Student: The target is a MurR/RpiR family transcriptional regulator from Azospirillum.

Target sequence: MRNNLSAESVDRAADLLAGARRIEFYGSGNSGTVAQDIQRRFFRLGIPTVAYSDAHVYFVSALSLAPGDAVVAVSSSGGTRDMLEAVQNALSSGAAVVAITRSGSPLAQLATVSLLADVAEDFDIHSPMTSRISHLVLGDILSIAVALRKGDALRERLERHKQALSRHPREQ

Starting nanobody: EVQLVESGGGLVQAGGSLRLSCVASGIKDDGLQQAWYRQPPGNERDWVATIKRDITFYADSVKGRFTVSRDNAKNTLYLQMNSLEPEDTATYYCWDVYNKIWGQGTLVTVSS

Modelled complex:
């Protein structure tokens, strides 16, 4: 079973996200906090994004997606019914789904592309804290990869944001 | 140029069968995830079936009657439609999720 992050999977995920009309980030509990943090890393990339940590909300939101939209689904186990149903809704709506989850899980199999957070499959199962850190690192890698794909236009937009912030210094 | 072209539509009697084809050309990373949709006359486009590598899933309305498959050597997506019913009348489209491209559609008419 493939348990390692591959450059190919990161490239495919970044292609899907960079071209997306809208990206929604889903996760519950600890994975909800991770999904929200990852979504924040996509600020200023010029793509509409939102994070939902309530399964009833992201279940319904997934039904309103359309072809060209994308979901980032974060789940440590990759087996929760609510997540799998939301991802099925997203796929049925024509969206692409990028999963951040464990290898061999139902979510990893269902998603369009999976980023697998297995570091040492031969020894120990990751602790909940180790999985959370790994997922945050994958989120950083994804956001950088997407930024690189958007090129000079994004770089110019980010530069304008820097200039606007420097014109309004924060003083006490 | 990247293209998807559907074919195999036509007029068929209720209870009959048709096989649709979707030939892909110029597509980067072919076959990662593709789907069939249909648009009944005067209605919105509805999801029919998805294939991701070897995994398939179907809308409840077609489960057991339709089969999606892919021939990677021919870069062709198929939809085998059996036990057709008048409500299956629609224009059928293929969708490539990775390349974000639709085909032009092929019309299927099922008469009673």
């Amino acid at each position: 079973m493939r348990n390692n992050l591959s450059a190919e999977s990161v490239d495919r995920a970044a292609d899907l996200l960079a071209g997306a009309r809208r990206i929604e980030f889903y996760g519950s509990g600890n994975s909800g906090t991770v999904a929200q943090d990852i979504q924040r890393r996509f600020f200023r990339l010029g793509i509409p994004t939102v994070a939902y940590s309530d399964a009833h909300v992201y279940f319904v939101s997934a039904l309103s997606l359309a072809p060209g939209d994308a979901v980032v689904a974060v789940s440590s186990s990759g087996g929760t019914r609510d997540m799998l149903e939301a991802v099925q809704n997203a796929l049925s709506s024509g969206a692409a789904v990028v999963a951040i989850t464990r290898s061999g899980s139902p979510l990893a199999q269902l998603a369009t592309v999976s980023l697998l957070a297995d570091v040492a499959e031969d020894f120990d199962i990751h602790s909940p804290m180790t999985s959370r850190i790994s997922h945050l690192v994958l989120g950083d890698i994804l956001s950088i990869a997407v930024a690189l794909r958007k090129g000079d236009a994004l770089r110019e937009r980010l530069e304008r944001h820097k200039q606007a912030l420097s014109r309004h210094p924060r003083e006490q | 140029e990247v293209q998807l072209v559907e074919s195999g539509g036509g007029l068929v009697q209720a209870g009959g069968s048709l096989r649709l084809s979707c030939v892909a050309s110029g597509i980067k990373d072919d076959g990662l995830q593709q789907a069939w949709y249909r648009q009944p006359p005067g209605n919105e486009r509805d999801w029919v079936a998805t294939i991701k590598r070897d995994i398939t899933f179907y809308a409840d309305s077609v489960k057991g009657r339709f089969t999606v498959s892919r021939d990677n050597a021919k870069n062709t997506l198929y939809l085998q439609m059996n036990s057709l019913e008048p409500e299956d009348t629609a224009t059928y489209y293929c969708w490539d999720v990775y390349n974000k491209i639709w085909g032009q559609g092929t019309l299927v008419t099922v008469s009673s």

Tutor: All the structures and binding effects we discuss are computed predictions, not measurements.

Student: Numbering sequentially along each chain, which way does D29L, in the nanobody's CDR1, shift affinity?

Tutor: Downward; predicted affinity drops. Asp29 lies against the target's Arg12 and forms a salt bridge with it. Leucine cannot pair with that charge and finds no lasting contact of its own, which may explain the loss. The starting design remains the parent.

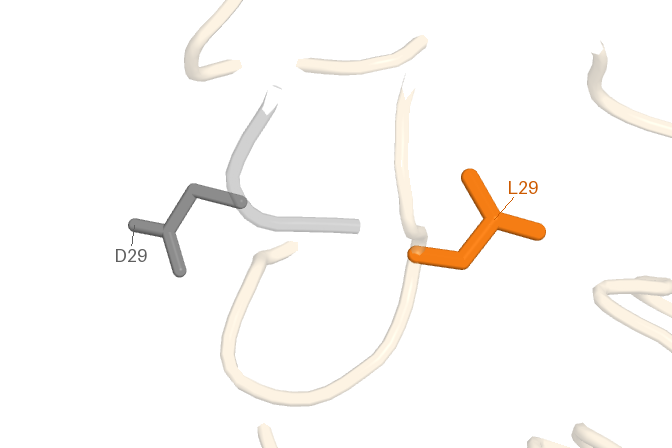
D29L with the old binder laid onto the new pose, old side chain gray and new orange; target residues, blue in the close-ups, are too distant to be drawn here. Only one of the repeated predictions is pictured each time, with dashes for its possible hydrogen bonds; the text counts only contacts that most of the models share.

Student: Is K100R, in CDR3, enhancing, neutral or detrimental?

Tutor: Enhancing, by prediction. Lys100 touches Gly19 in a target helix and hydrogen-bonds to the backbone of nearby Leu16. Arginine keeps the positive charge and the Gly19 contact but lacks that bond here, so the contacts don't explain the gain. This mutant becomes the parent.

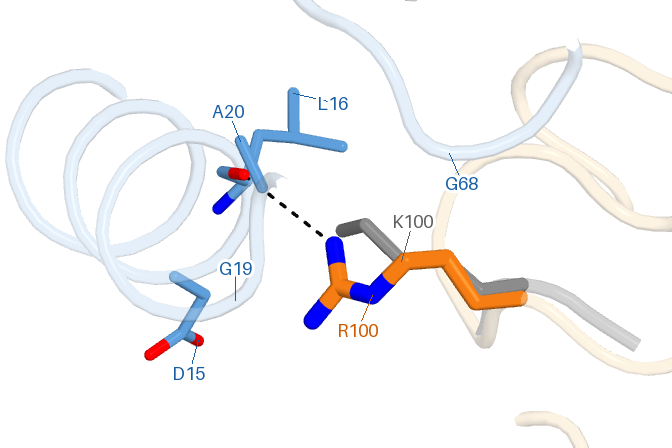
K100R beside the target's Asp15, Leu16 and Gly19.

Student: Is R100S, at the same position, bad news for binding?

Tutor: Yes, very bad news in the model. Arg100 reaches the target's Gly19, whereas serine holds no consistent contact. It is probably too short to span the gap, and it also gives up the charge. Arginine stays.

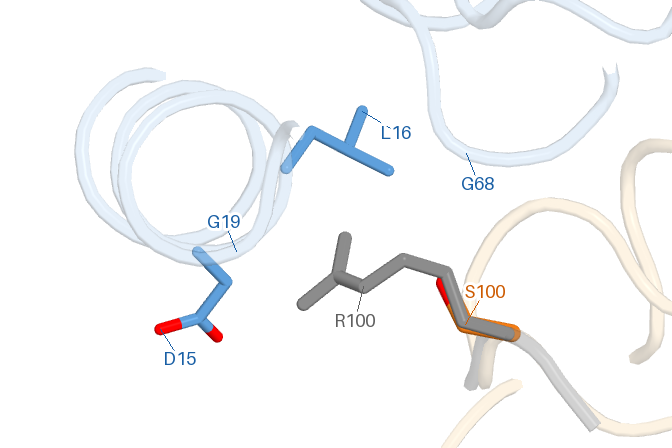
R100S with the target's Leu16, Gly19 and Gly68.

Student: Does V97L, also in CDR3, push affinity up or down?

Tutor: Down, as computed, so the parent is unchanged. Val97 rests against Ala96 in a target strand, and leucine does the same. Its extra carbon brings no new partner, but the contacts give no clear reason for the decline.

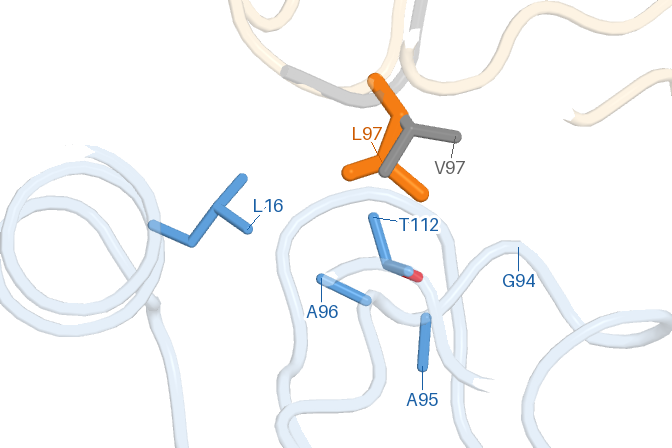
V97L near the target's Ala95, Ala96 and Thr112.

Student: Would Q33M, in CDR1, strengthen the grip?

Tutor: No, predicted binding stays roughly where it was. Gln33 touches and hydrogen-bonds to Thr112 in a target loop. Methionine loses the bond, keeps the contact and adds the target's Leu91. Elsewhere, the binder's Ile55 meets the target's Gln109, while its Tyr37 and Lys52 let go of the target's Pro67 and Leu110, respectively. The gains and losses seem to cancel, and the parent keeps glutamine.

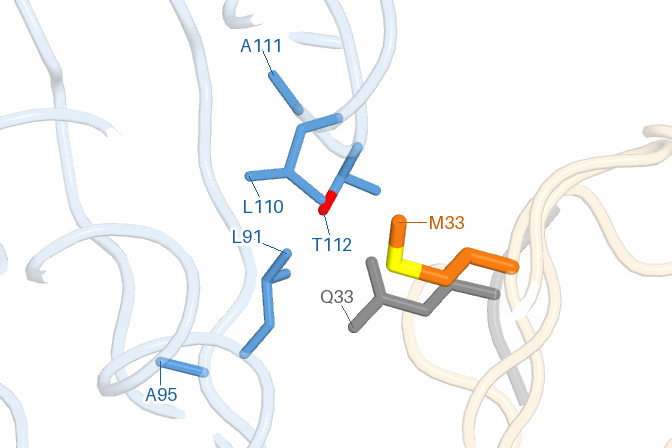
Q33M among the target's Leu91, Leu110 and Thr112.

Student: In which direction does the neighboring CDR1 mutation L32I move affinity?

Tutor: Neither; computed affinity is about the same. Leu32 leans on the target's Thr112, and isoleucine leans on its Arg12 instead. The two side chains match in size and hydrophobicity, and one contact apparently substitutes for the other. Leucine is retained.

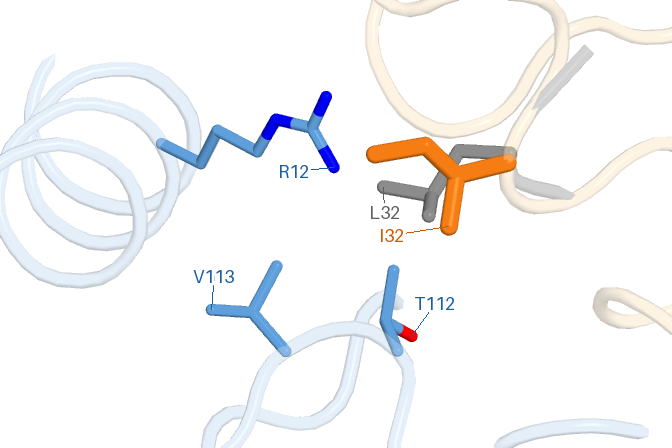
L32I with the target's Arg12, Thr112 and Val113.

Student: How would you classify R100W?

Tutor: As strongly detrimental in the prediction. The parent's Arg100 sits against the target's Gly19, but with tryptophan the complex cannot be modelled reliably, so there are no new contacts to interpret. A rigid, uncharged double ring may be a poor substitute for a flexible, charged chain. The mutant is dropped.

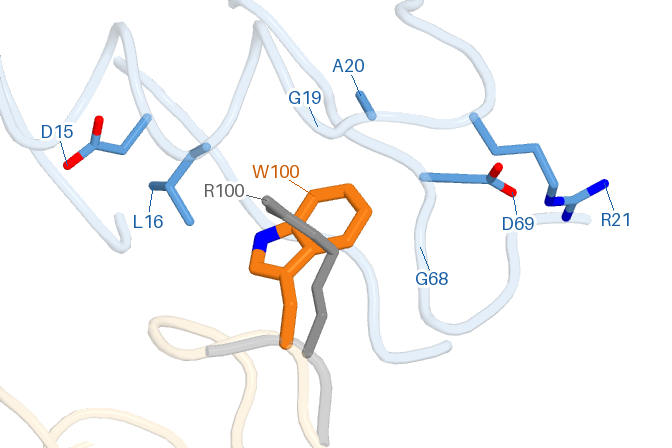
R100W near the target's Leu16, Gly19 and Gly68.

Student: Is F57L, in CDR2, bad news?

Tutor: No, it is good news for predicted binding. Phe57 touches the target's helical residues Gln88, Leu91 and Leu110. Leucine keeps only Leu91, while the binder's Ile55 picks up Leu110. Perhaps the smaller side chain lets the loop settle more comfortably against these hydrophobic residues. The parent now carries K100R and F57L.

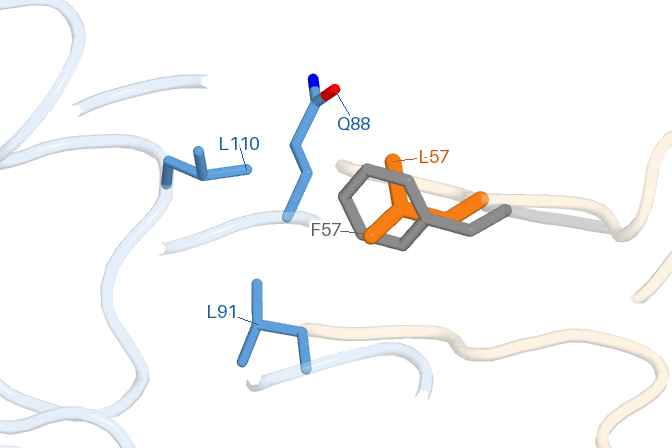
F57L facing the target's Gln88, Leu91 and Leu110.

Student: On this parent, does Q33M send affinity up or down?

Tutor: Neither way, the model suggests. Here Gln33 hydrogen-bonds to the target's Thr112 and the backbone of its Ala95. Methionine gives up these bonds and lies against Leu91 and Thr112. The binder's Leu57 gains the target's Gln88, Arg100 bonds to the target's Leu16 backbone, and Lys52 loses the target's Leu110. Again it looks like an even trade, and glutamine stays.

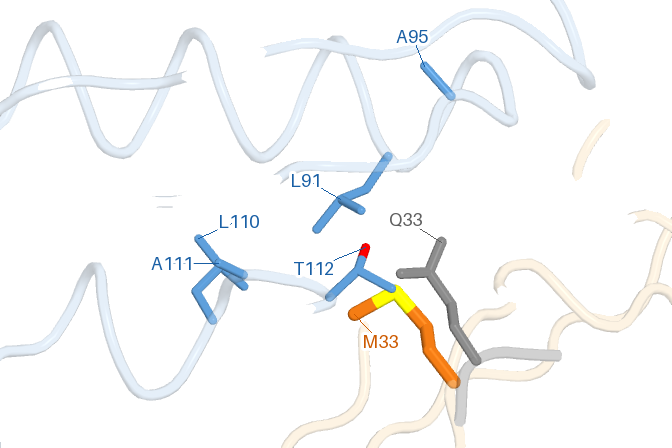
Q33M in the Leu57 parent, with the target's Leu91, Ala95 and Thr112.

Student: Would V97L tighten the grip now that Leu57 is present?

Tutor: No, it weakens the predicted grip. Leucine keeps valine's contact with the target's Ala96 and adds its Leu16, whose backbone also gains a bond from the binder's Arg100. However, the binder's Gln33 and Trp95 lose their hydrogen bonds to the target backbone at Ala95 and Gly94, respectively. Leucine's shape may unsettle those neighbors. Valine stays.

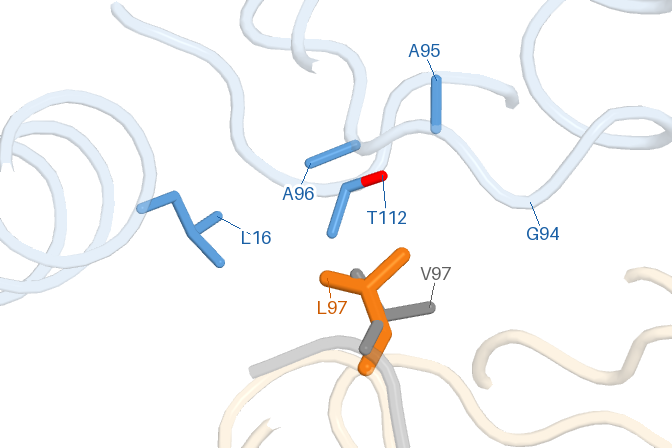
V97L in the Leu57 parent, with the target's Leu16, Gly94 and Ala96.

Student: What shift do you expect from Y98H, in CDR3?

Tutor: Steeply downward; predicted affinity falls a long way. Tyr98 lies along the target helix at Arg12, Asp15 and Leu16, and hydrogen-bonds to Asp15. Histidine still touches Arg12 and Leu16 but loses Asp15 altogether. The shorter side chain probably cannot reach the carboxylate as tyrosine's hydroxyl does. The parent keeps tyrosine.

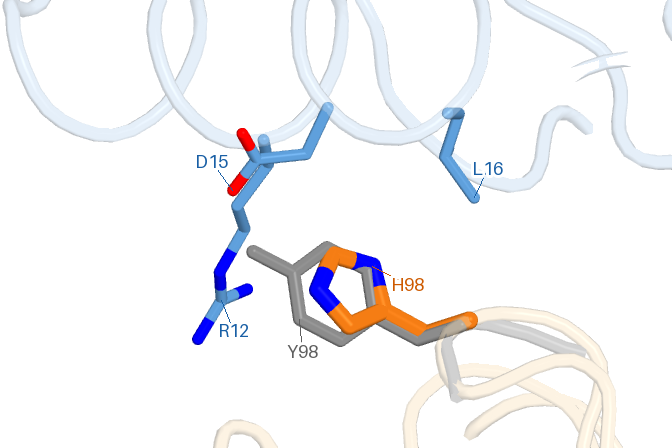
Y98H against the target's Arg12, Asp15 and Leu16.

Student: Is L32F enhancing, neutral or detrimental?

Tutor: Detrimental, according to the model, so it is not kept. In this parent Leu32 touches the target's Arg12 and Thr112, and phenylalanine holds on to neither. The binder's Tyr37 gains a bond to the target's Ser92 backbone, but Gln33 loses its bond to the target's Ala95. Since isoleucine is tolerated, the spot seems to suit an aliphatic chain better than a broad ring.

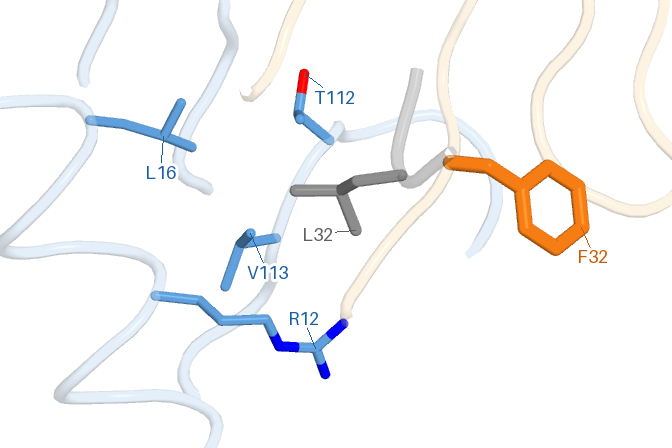
L32F near the target's Arg12, Leu16 and Thr112.

Student: Does Q33Y spell trouble for binding?

Tutor: Yes, serious trouble in the prediction. Gln33 bonds to the target's Ala95 backbone and Thr112, while the tyrosine mutant yields no trustworthy arrangement of the complex. Methionine does without those bonds, so the likelier problem is fitting a bulky ring where a slender chain sits. The parent stands.

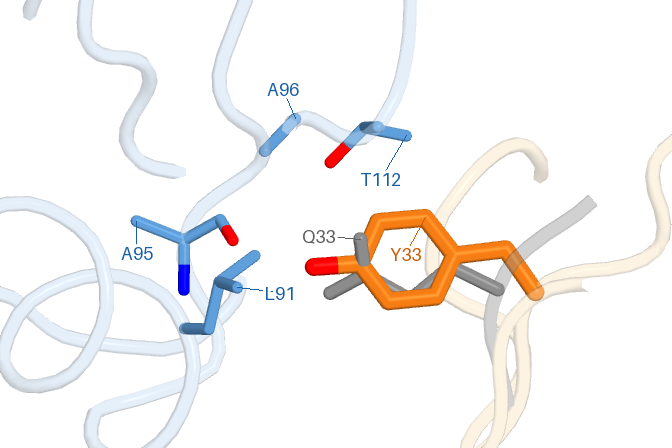
Q33Y laid onto the earlier design's pose, with the target's Leu91, Ala95 and Thr112.

Student: What is your view of R100Y: up or down?

Tutor: Far down, as computed. Tyrosine keeps arginine's contact with the target's Gly19, adds its Leu16 and Gly68, and bonds to the Leu16 backbone. But the binder's Tyr98 loses both its contact and its hydrogen bond with the target's Asp15, as happens with Y98H. That loss, along with the missing charge, may outweigh the additions. Arginine stays.

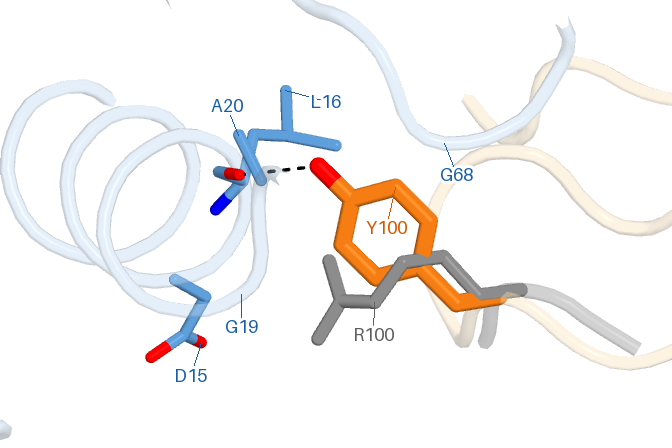
R100Y with the target's Asp15, Leu16, Gly19 and Gly68.

Student: Would R100L give a firmer hold?

Tutor: No, the predicted hold is much weaker, and the mutant is set aside. Where arginine touches the target's Gly19, leucine leaves the binder's placement uncertain. Small, aromatic and aliphatic replacements all fare badly, which suggests that this position needs length and positive charge, although Arg100 shows no salt bridge.

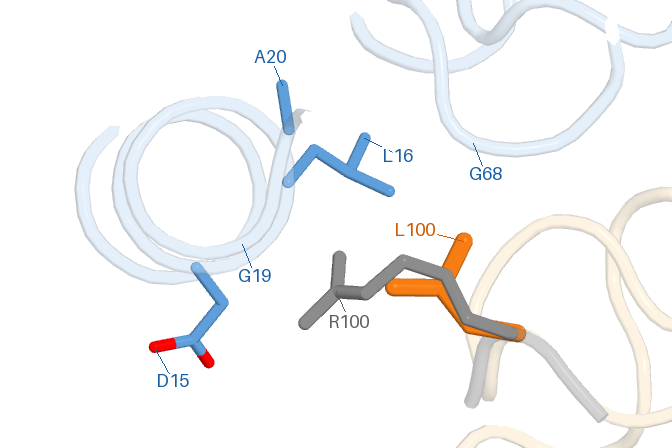
R100L beside the target's Asp15, Leu16 and Gly19.

Student: Which way does Q33I shift affinity?

Tutor: Sharply downward in the prediction, so glutamine remains. Its bonds to the target's Ala95 and Thr112 have no counterpart I can describe, because the mutant has no dependable modelled position. Isoleucine is hydrophobic like methionine but branches close to the backbone, so shape probably matters more here than polarity.

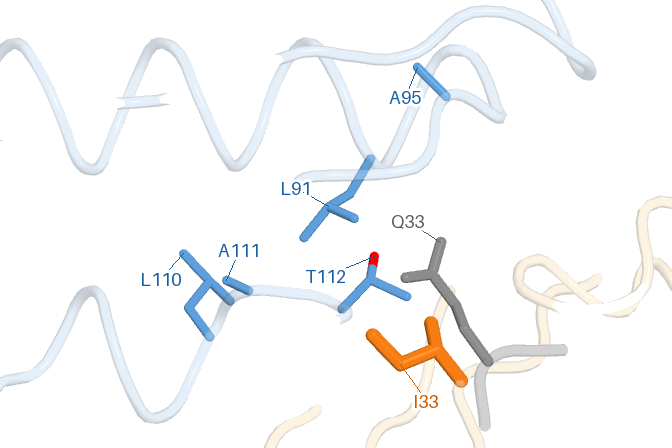
Q33I among the target's Leu91, Ala95 and Thr112.

Student: Where does D29G fall: enhancing, neutral or detrimental?

Tutor: Neutral, by prediction. In this parent Asp29 only grazes the target's Arg12, and glycine does likewise, so little is lost. The salt bridge seems dispensable in this setting, and the earlier cost of D29L may reflect leucine's hydrophobic bulk or the different parent. Aspartate is retained.

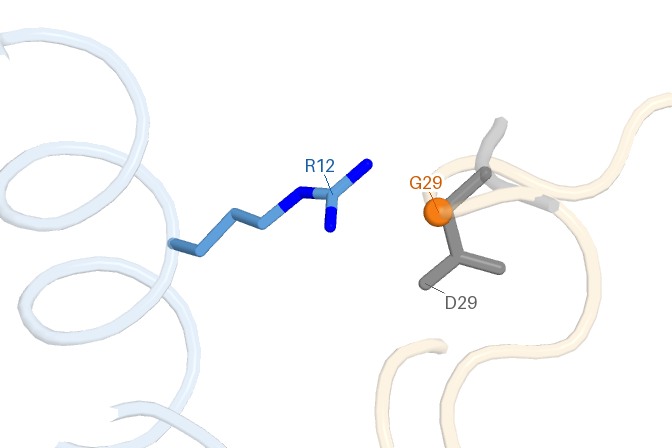
D29G near the target's Arg12.

Student: Is V97Y bad news for binding?

Tutor: No, it is very good news, with a large predicted gain. Val97 touches only the target's Ala96. Tyrosine spreads across Leu91, Gly94, Ala95 and Ala96 and hydrogen-bonds to the Leu91 backbone. A flat ring with a polar tip seems to suit these small residues and accessible backbone in a way leucine does not.

Around it, the binder's Gln33 trades a backbone bond with the target's Ala95 for one with Leu110, Tyr37 bonds to the target's Ser92 backbone, and Leu57 meets the target's Gln88. The binder's Lys52 loses its bond to the target's Gln109 and its contact with Leu110. This mutant becomes the parent.

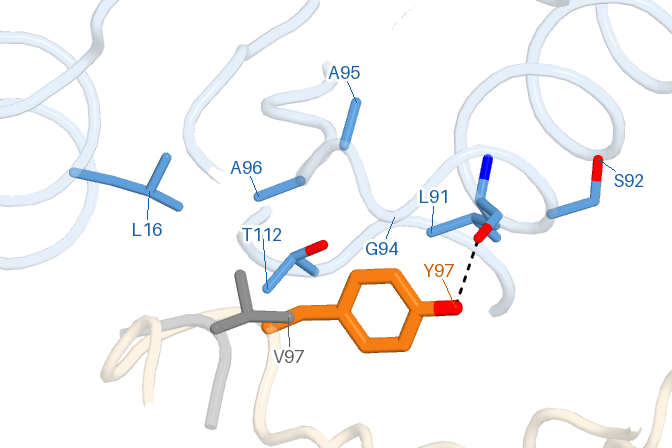
V97Y with the target's Leu91, Gly94, Ala95 and Ala96.

Student: Which design comes out best overall?

Tutor: The one carrying F57L, V97Y and K100R. It is predicted to bind far better than the starting nanobody, and its interface is modelled with confidence.

Final sequence: EVQLVESGGGLVQAGGSLRLSCVASGIKDDGLQQAWYRQPPGNERDWVATIKRDITLYADSVKGRFTVSRDNAKNTLYLQMNSLEPEDTATYYCWDYYNRIWGQGTLVTVSS

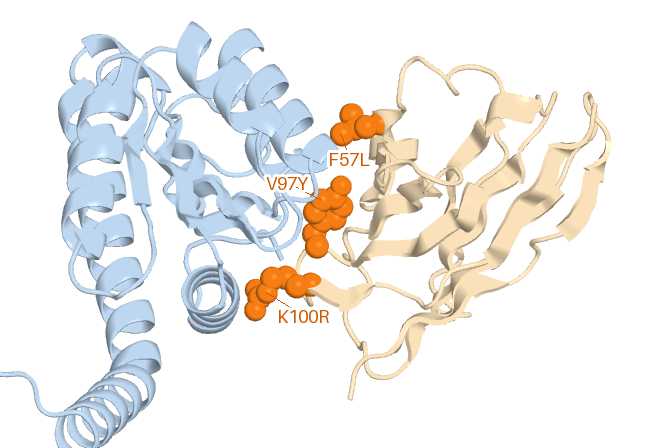
The whole final complex, target pale blue and binder pale orange, with side chains that differ from the start as orange spheres.

Student: So what does this target want from a binder?

Tutor: The predictions favor a CDR3 that engages two patches. Tyr97 covers the target's Leu91 and Gly94 to Ala96 and bonds to the backbone there. Tyr98 lies along the helix bearing the target's Arg12 and Leu16 and bonds to Asp15. Farther along that helix, binder position 100 does best with a long, positive side chain, arginine ahead of lysine.

In CDR1, they favor a slender, unbranched residue at 33, glutamine or methionine, against the target's Thr112, and leucine or isoleucine at 32. Position 29 accepts aspartate or glycine. In CDR2, leucine is preferred to phenylalanine at 57. The binder's Tyr37, Trp47, Lys52, Ile55, Trp95 and Trp102 also contact the target, but no mutant tests their importance.

The predictions argue against serine, leucine, tyrosine or tryptophan at 100, histidine at 98, leucine at 97 or 29, tyrosine or isoleucine at 33, and phenylalanine at 32. Extra contacts alone do not ensure better predicted binding, especially when a neighbor loses a hydrogen bond such as the one from the binder's Tyr98 to the target's Asp15.